# A nanobody against an SmpA/OmlA domain lipoprotein

The starting design was a 116-residue nanobody (VHH) set against the strands and neighbouring loops of its target, an SmpA/OmlA domain-containing lipoprotein from Nitrospinaceae. Every structure and binding outcome here came from computation rather than experiment.

Target sequence: MTIKGFNIAGVLFLFFLSGCGTVGQNFDSSQVNSIQSNVTNQTEILDKFGPPYKEGIENGQVMWTYQFDQWNALGPAKSKDMVILFDEKNVVRAYRYTTSEPE

Starting design: EVKLVESGGGLVQPGGSLRLSCAASGSIDDFLLMGWYRQTPGKQRDLVADINSGGIPRYGDSVKGRFTISRDNTKNTVYLQMNSLKPEDTAVYYCYGLDEDFVEYWGQGTQVTVSS

Modelled complex:
């Protein structure tokens, strides 16, 4: 006996595809408080967080951006980003971490 | 929203000194960097000095040992003490700020001329 169950599977597949999205790559934000300006170097940042989402130059200085955005249709969006400016010796000169989640 | 206004520029003889001031129109407590860039006609702005929120200064190679940057958050002011001035220091000096959201602020510039 043939039943129309394949329509249910197709509908469930569309629900999964429409429910989530991400931008960027997740990074371990629990280590952000371990960054020390004028002390932590670029190799240590790479060890803690991995490769940056974007590398650029700002006012002649290397800048790394870490970004992870996640959203879904039924829950709150999650967003975190980190921008790190390095000096000419590849030591952290300034950084900012921002998250949409409390704390 | 914060405005930066430079003062203290002028004409000075080689070997002389000047002190530049940069007054901010609002609090600089949370600024990640405050500092000075300079520009000669036809060239890009070059870092002269900056100082981070922890009070650690950084200097361009050509001014190390001659210039001193300081930051007074209670007066919302950044200073550049320039000693042993050379003709090569002639430029427009711009105050620069980077706030906690990585927004950049620039002053209008003050002329420094070192000439005999």
């Amino acid at each position: 006996m043939t039943i129309k169950g394949f329509n249910i599977a197709g509908v469930l597949f569309l629900f999964f595809l429409s429910g989530c999205g991400t931008v960027g790559q997740n990074f371990d934000s629990s280590q952000v408080n371990s960054i020390q300006s004028n002390v932590t170097n670029q190799t240590e940042i790479l060890d803690k967080f991995g490769p940056p989402y974007k590398e650029g130059i700002e006012n002649g200085q290397v800048m790394w951006t870490y970004q992870f955005d996640q959203w879904n249709a039924l829950g709150p969006a999650k967003s975190k980003d980190m921008v790190i400016l390095f000096d000419e010796k590849n030591v952290v000169r300034a950084y900012r971490y921002t998250t949409s989640e409390p704390e | 929203e914060v405005k930066l206004v430079e003062s203290g520029g002028g004409l000075v003889q080689p070997g002389g000194s000047l002190r530049l001031s940069c007054a901010a129109s609002g609090s600089i407590d949370d600024f990640l960097l405050m500092g000075w860039y300079r520009q000669t006609p036809g060239k890009q702005r070059d870092l002269v000095a900056d100082i981070n929120s922890g009070g650690i200064p950084r200097y361009g190679d050509s001014v190390k040992g001659r210039f001193t940057i300081s930051r007074d958050n209670t007066k919302n002011t950044v200073y550049l003490q320039m000693n042993s001035l050379k003709p090569e220091d002639t430029a427009v000096y711009y105050c620069y700020g980077l706030d906690e959201d990585f927004v950049e602020y620039w002053g209008q510039g003050t002329q420094v001329t070192v000439s005999s």

Residues are numbered sequentially along each chain, not by an antibody scheme. In CDR1, Leu32 and Leu33 rested on the target's Ala94 and Arg93. In CDR2, Asp50 formed a salt bridge with that arginine, while Asn52 and Ile56 met the target's Asn38. In CDR3, Phe102 lay on the target's Val83, Leu85, Ala94, Tyr95 and Arg96, and Glu104 reached its Asn59.

Each step edited the incumbent, the best design up to then, and was compared with it.

## CDR1 and CDR3 on the strands

In step 1, the sequence containing Leu33→Asn and Phe102→Leu was predicted to bind more loosely. It had no reliable pose, so its contacts are unknown. A polar residue against the target's Arg93 and a smaller one on its hydrophobic strand patch could each have weakened packing.

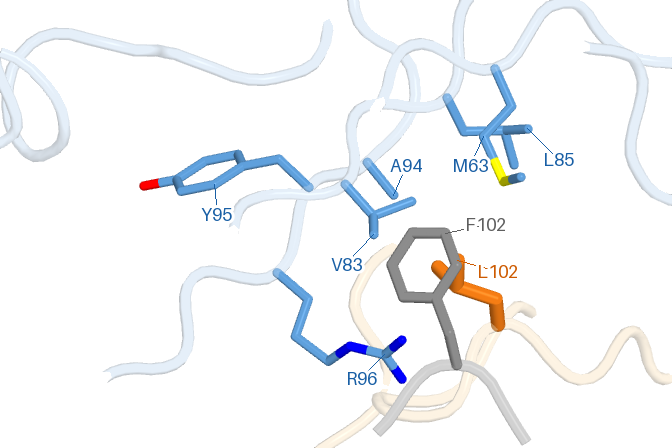
Phe102→Leu beside the target's Val83, Leu85, Ala94 and Tyr95, with the old side chain gray, the new one orange and target residues blue. Each close-up shows one of several predicted models, with close polar atoms joined by dashes; some don't hold up in repeat predictions, and the text doesn't count them.

For Leu32→Gln with Glu100→Asn in step 2, the predicted outcome was a gain, and both edits were kept. Gln32 still rested on the target's Ala94 and added a hydrogen bond to the Tyr95 backbone, which a leucine side chain cannot make. Position 100 only grazed the target's Arg96 before and after. Elsewhere, Leu33 eased off Arg93, and the binder's Arg58 traded bonds to Gln61 and Glu88 for one to the Asn59 backbone. Gln32 offered the likelier explanation, but it was not tested alone.

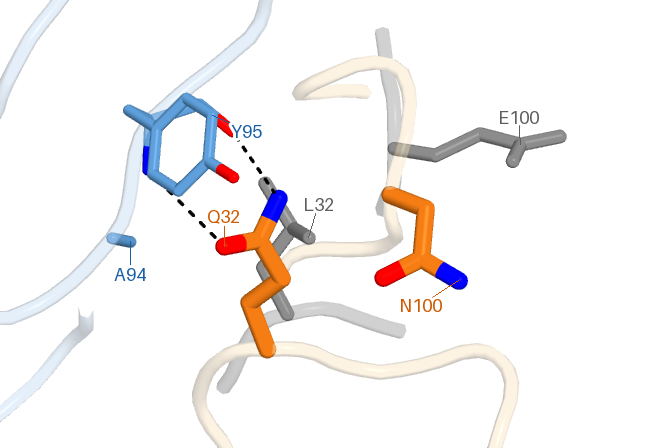
Leu32→Gln and Glu100→Asn, with the target's Ala94 and Tyr95.

Step 3, Leu33→Ile with Phe102→Tyr, sharply reduced predicted binding. The model could not place this variant with confidence. Leu33 had been only lightly engaged, so suspicion fell on position 102, where a hydroxyl may have been hard to accommodate near the target's Val83 and Leu85.

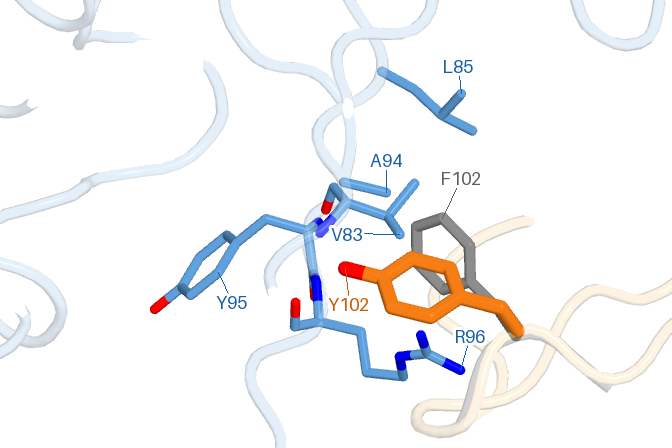
Phe102→Tyr laid onto the earlier pose, with the target's Val83, Leu85, Ala94, Tyr95 and Arg96.

In step 4, the sequence containing Glu104→Ile was predicted to bind far more loosely. No dependable pose emerged. The glutamate had sat near the like-charged target residue Glu58 but hydrogen-bonded to Asn59, and that polar contact apparently mattered more than relieving any repulsion.

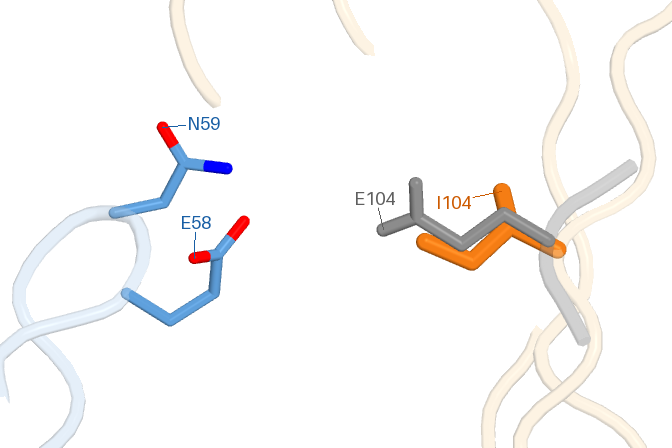
Glu104→Ile, with the target's Glu58 and Asn59.

## CDR2 and its neighbouring loops

For Ile51→Tyr, Pro57→Glu and Arg58→Tyr in step 5, the predicted outcome was a loss. Arg58 had hydrogen-bonded to the target backbone at Asn59 and Gly60 and leaned on Gln61, whereas the tyrosine only packed against Glu88. Positions 51 and 57 had little contact either way, but Ile56 lost its backbone bond to the target's Arg93. The missing hydrogen bonds may explain the result.

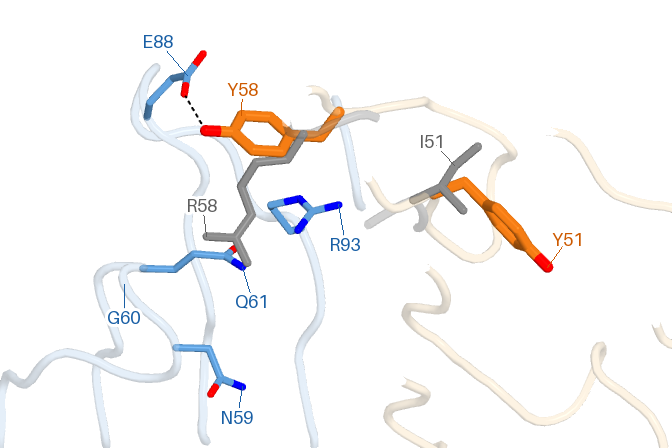
Arg58→Tyr and Ile51→Tyr, with the target's Asn59, Gly60, Gln61, Glu88 and Arg93.

Step 6, Ile56→Asn with Asp101→Trp, improved predicted binding, and the pair was carried forward. Asn56 kept the backbone bond to the target's Arg93 and exchanged packing on Asn38 for a hydrogen bond to Asp87, a plausible fit for an amide among polar loops. Trp101, like the aspartate, only brushed Arg96, and also skimmed Thr98. The two contributions could not be separated.

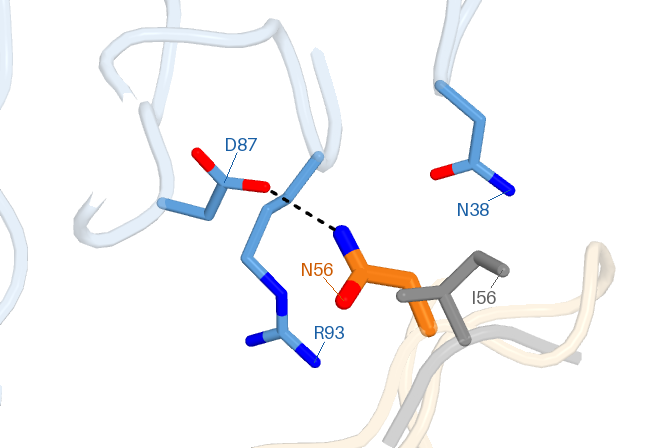
Ile56→Asn, with the target's Asn38, Asp87 and Arg93.

In step 7, the sequence containing Leu33→Arg, Gly54→Lys and Phe102→Trp was predicted to bind much more loosely. Its placement was uncertain, and each edit was a possible cause. Arg33 brought positive charge near the target's Arg93, lysine replaced a glycine whose backbone bonded to Asn38, and tryptophan may have been too bulky for the strand patch.

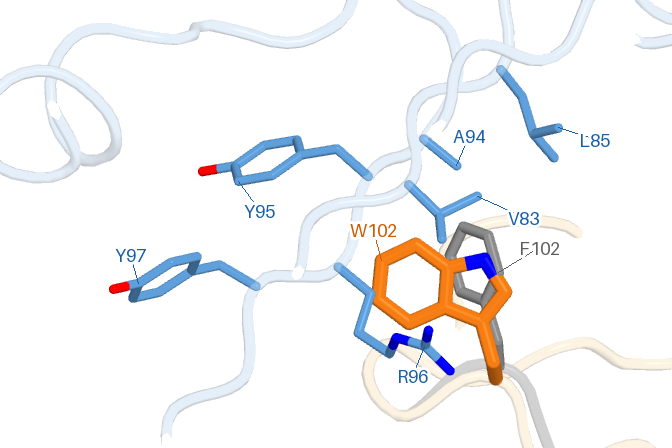
Phe102→Trp laid onto the earlier pose, with the target's Val83, Leu85 and Ala94 to Tyr97.

For Phe31→Leu, Leu33→Ala and Asn52→Thr in step 8, the predicted outcome was a gain, and all three entered the incumbent. The pose shifted. Asn52 had hydrogen-bonded to the target's Asn38 and Arg93 backbone, while Thr52 packed on Ser37 and Asn38. Asp50 left its salt bridge with Arg93 to bond with Asn38, and Asn56 moved from Asp87 and Arg93 to Ser37 and Asn38. Neither Leu31 nor Ala33 held a steady contact. Smaller side chains may have let CDR2 settle onto this target loop.

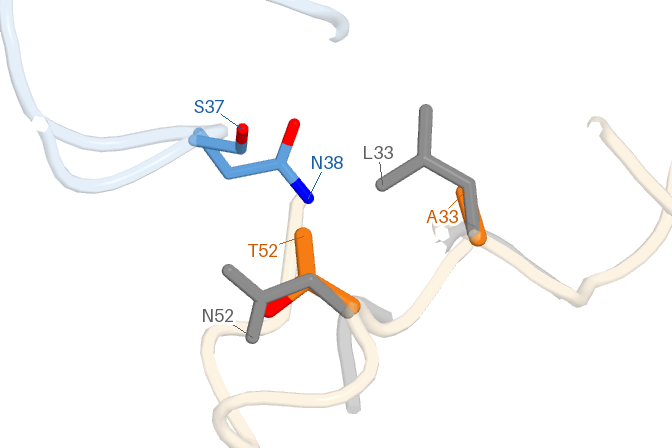
Asn52→Thr and Leu33→Ala, with the old binder laid onto the new pose beside the target's Ser37 and Asn38.

Step 9, Asp50→Ala with Thr52→Tyr, greatly reduced predicted binding. No trustworthy pose was found. Alanine could not supply the aspartate's hydrogen bond to the target's Asn38, and tyrosine may have crowded the loop where threonine had fitted.

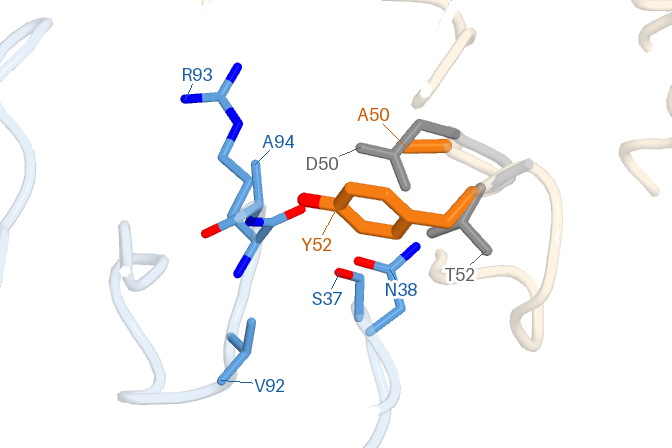
Thr52→Tyr and Asp50→Ala laid onto the earlier pose, with the target's Ser37, Asn38 and Arg93.

## Around the target's Arg93 and Ala94

In step 10, the sequence containing Tyr96→Gln was predicted to bind more tightly, and it became the incumbent. Both the binder's tyrosine and the glutamine hydrogen-bonded to the target's Arg93, so the contacts did not explain the gain. A slimmer, more flexible partner may have suited the arginine better.

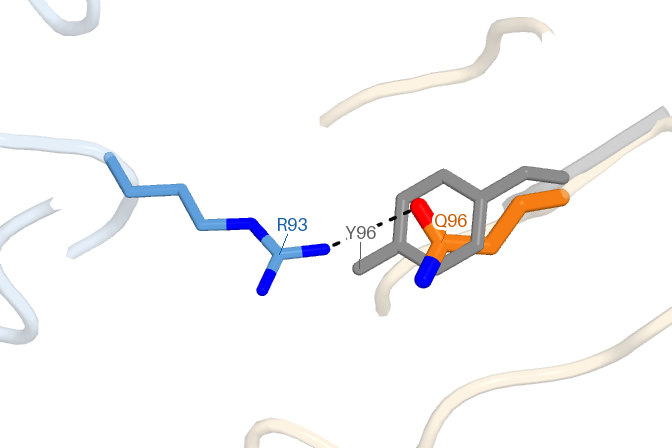
Tyr96→Gln, with the target's Arg93.

For Gln32→Phe in step 11, the predicted outcome was a large loss. The ring packed on the target's Ser37, Ala94 and Tyr95 but gave up the hydrogen bond to the Tyr95 backbone. Together with step 2, this suggested that the bond was worth more than hydrophobic bulk here.

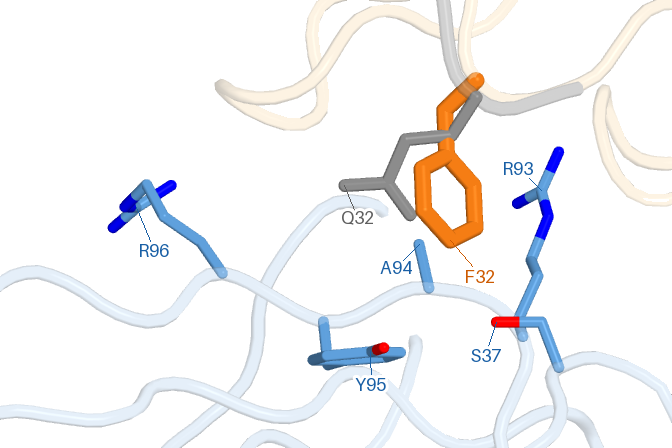
Gln32→Phe, with the target's Ser37, Ala94 and Tyr95.

Step 12, Leu98→Pro, cut predicted binding severely. The variant could not be positioned reliably. Leucine had packed against the target's Arg93, whose long side chain offers a partly nonpolar surface. Proline probably lost that packing and may also have distorted CDR3.

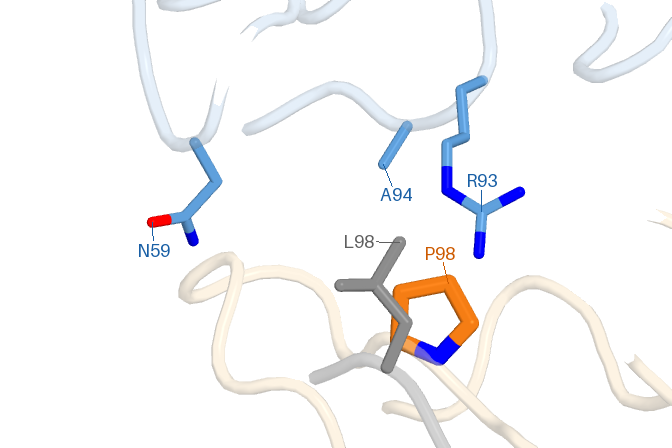
Leu98→Pro, with the target's Asn59, Arg93 and Ala94.

## CDR3 and the strand face

In step 13, the sequence containing Pro57→Ile and Phe102→Ser was predicted to bind far more loosely. Again the pose was unresolved. Pro57 had hardly met the target, whereas Phe102 by then covered its Glu58, Met63, Val83, Leu85, Ala94 and Tyr95 and made a backbone bond to Asn59. Serine would leave much of that surface uncovered.

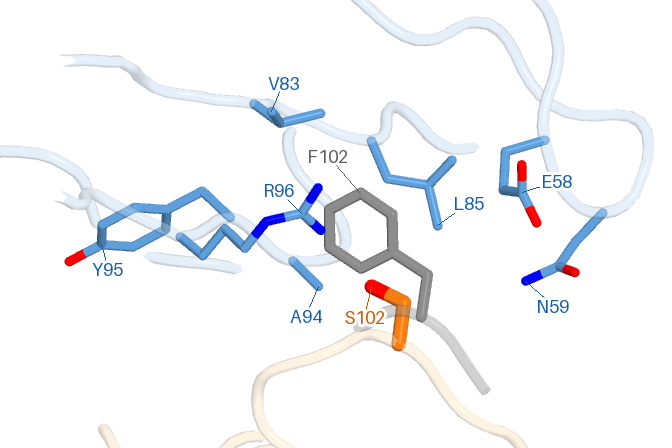
Phe102→Ser laid onto the earlier pose, with the target's Glu58, Val83, Leu85, Ala94 and Tyr95.

For Leu98→His with Phe102→Tyr in step 14, the predicted outcome was a heavy loss. The model settled on no convincing arrangement. Both edits added polarity at packing positions, one against the target's Arg93 and one on the strand patch, and either could have been responsible.

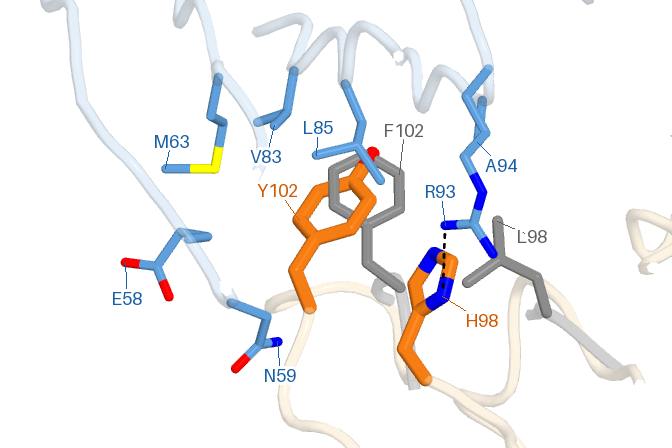
Phe102→Tyr and Leu98→His, with the target's Met63, Val83, Leu85 and Arg93.

Step 15, Asn100→Tyr with Glu104→Trp, strongly reduced predicted binding. Tyr100 preserved the backbone bond to the target's Arg96. Glu104 had packed on Asn59 and formed a salt bridge with Arg93, but tryptophan only grazed them. Asp50 regained its own bridge to Arg93, apparently without making up the difference. As in step 4, a hydrophobic residue seemed a poor substitute at 104.

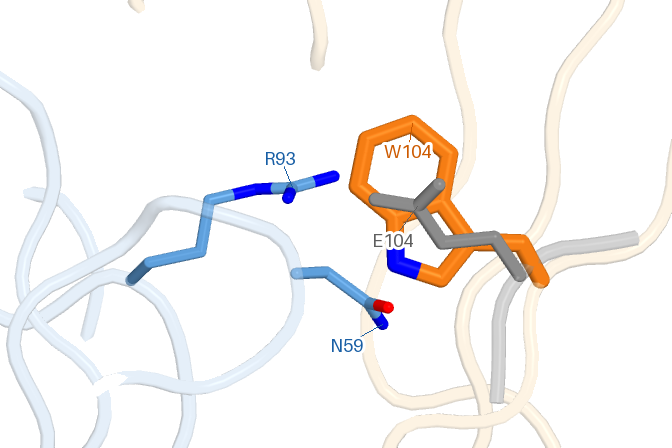
Glu104→Trp, with the target's Asn59 and Arg93.

In step 16, the sequence containing Trp101→Arg and Phe102→His was predicted to bind much more loosely. It yielded no firm pose. Trp101 had come to rest on the target's Arg96, where another arginine could be repelled, and histidine offered the strand patch a smaller, more polar ring.

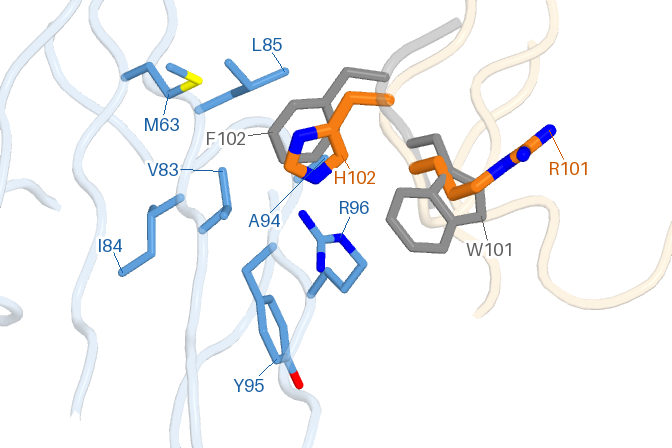
Phe102→His and Trp101→Arg, with the target's Met63, Val83, Leu85 and Arg96.

For Ile51→Val with Leu98→Lys in step 17, the predicted outcome was a large loss. Its contacts could not be established. Ile51 had only skirted the target's Asn38, making Lys98 the likelier cause, since it put a positive charge where leucine had lain against Arg93.

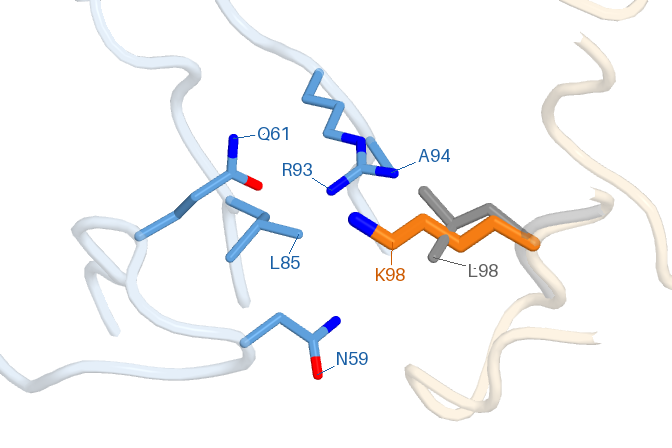
Leu98→Lys laid onto the earlier pose, with the target's Asn59, Leu85 and Arg93.

## What the target wants from a binder

The best design was the incumbent from step 10, with a confidently modelled interface and far better predicted binding than the start. It carried Phe31→Leu, Leu32→Gln, Leu33→Ala, Asn52→Thr, Ile56→Asn, Tyr96→Gln, Glu100→Asn and Asp101→Trp.

Final design: EVKLVESGGGLVQPGGSLRLSCAASGSIDDLQAMGWYRQTPGKQRDLVADITSGGNPRYGDSVKGRFTISRDNTKNTVYLQMNSLKPEDTAVYYCQGLDNWFVEYWGQGTQVTVSS

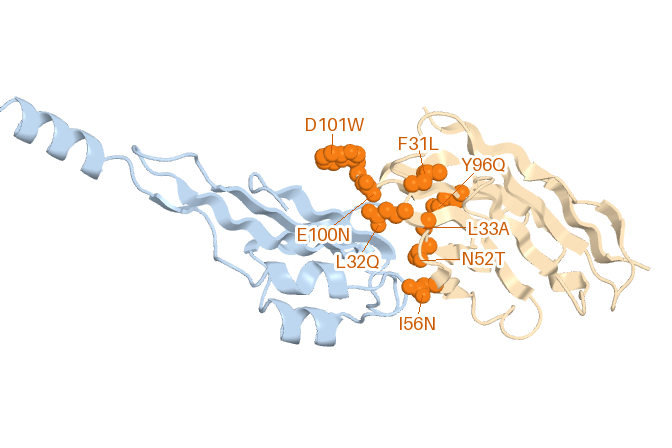
The final complex, with the target pale blue, the binder pale orange and side chains that differ from the start as orange spheres.

The predictions favored phenylalanine at binder position 102, on the target's hydrophobic strand patch. Every replacement fared worse, although each came with other edits. Beside it, Trp101 packed on the target's Arg96, and Gln32 supplied a hydrogen bond to the Tyr95 backbone.

Around the target's Arg93, they favored glutamate at 104, glutamine at 96 and leucine at 98, joined by a hydrogen bond from framework Tyr37. At the target's Ser37 and Asn38, they favored compact polar residues: Asp50, Thr52 and Asn56. The binder's Arg58 and Asp61 added salt bridges, the first to Asp87 and Glu88 and the second to Lys89.

The predictions argued against hydrophobic replacements at 32 and 104 and proline at 98. Less directly, they also argued against bulk at 52 and new positive charges facing the target's Arg93 or Arg96.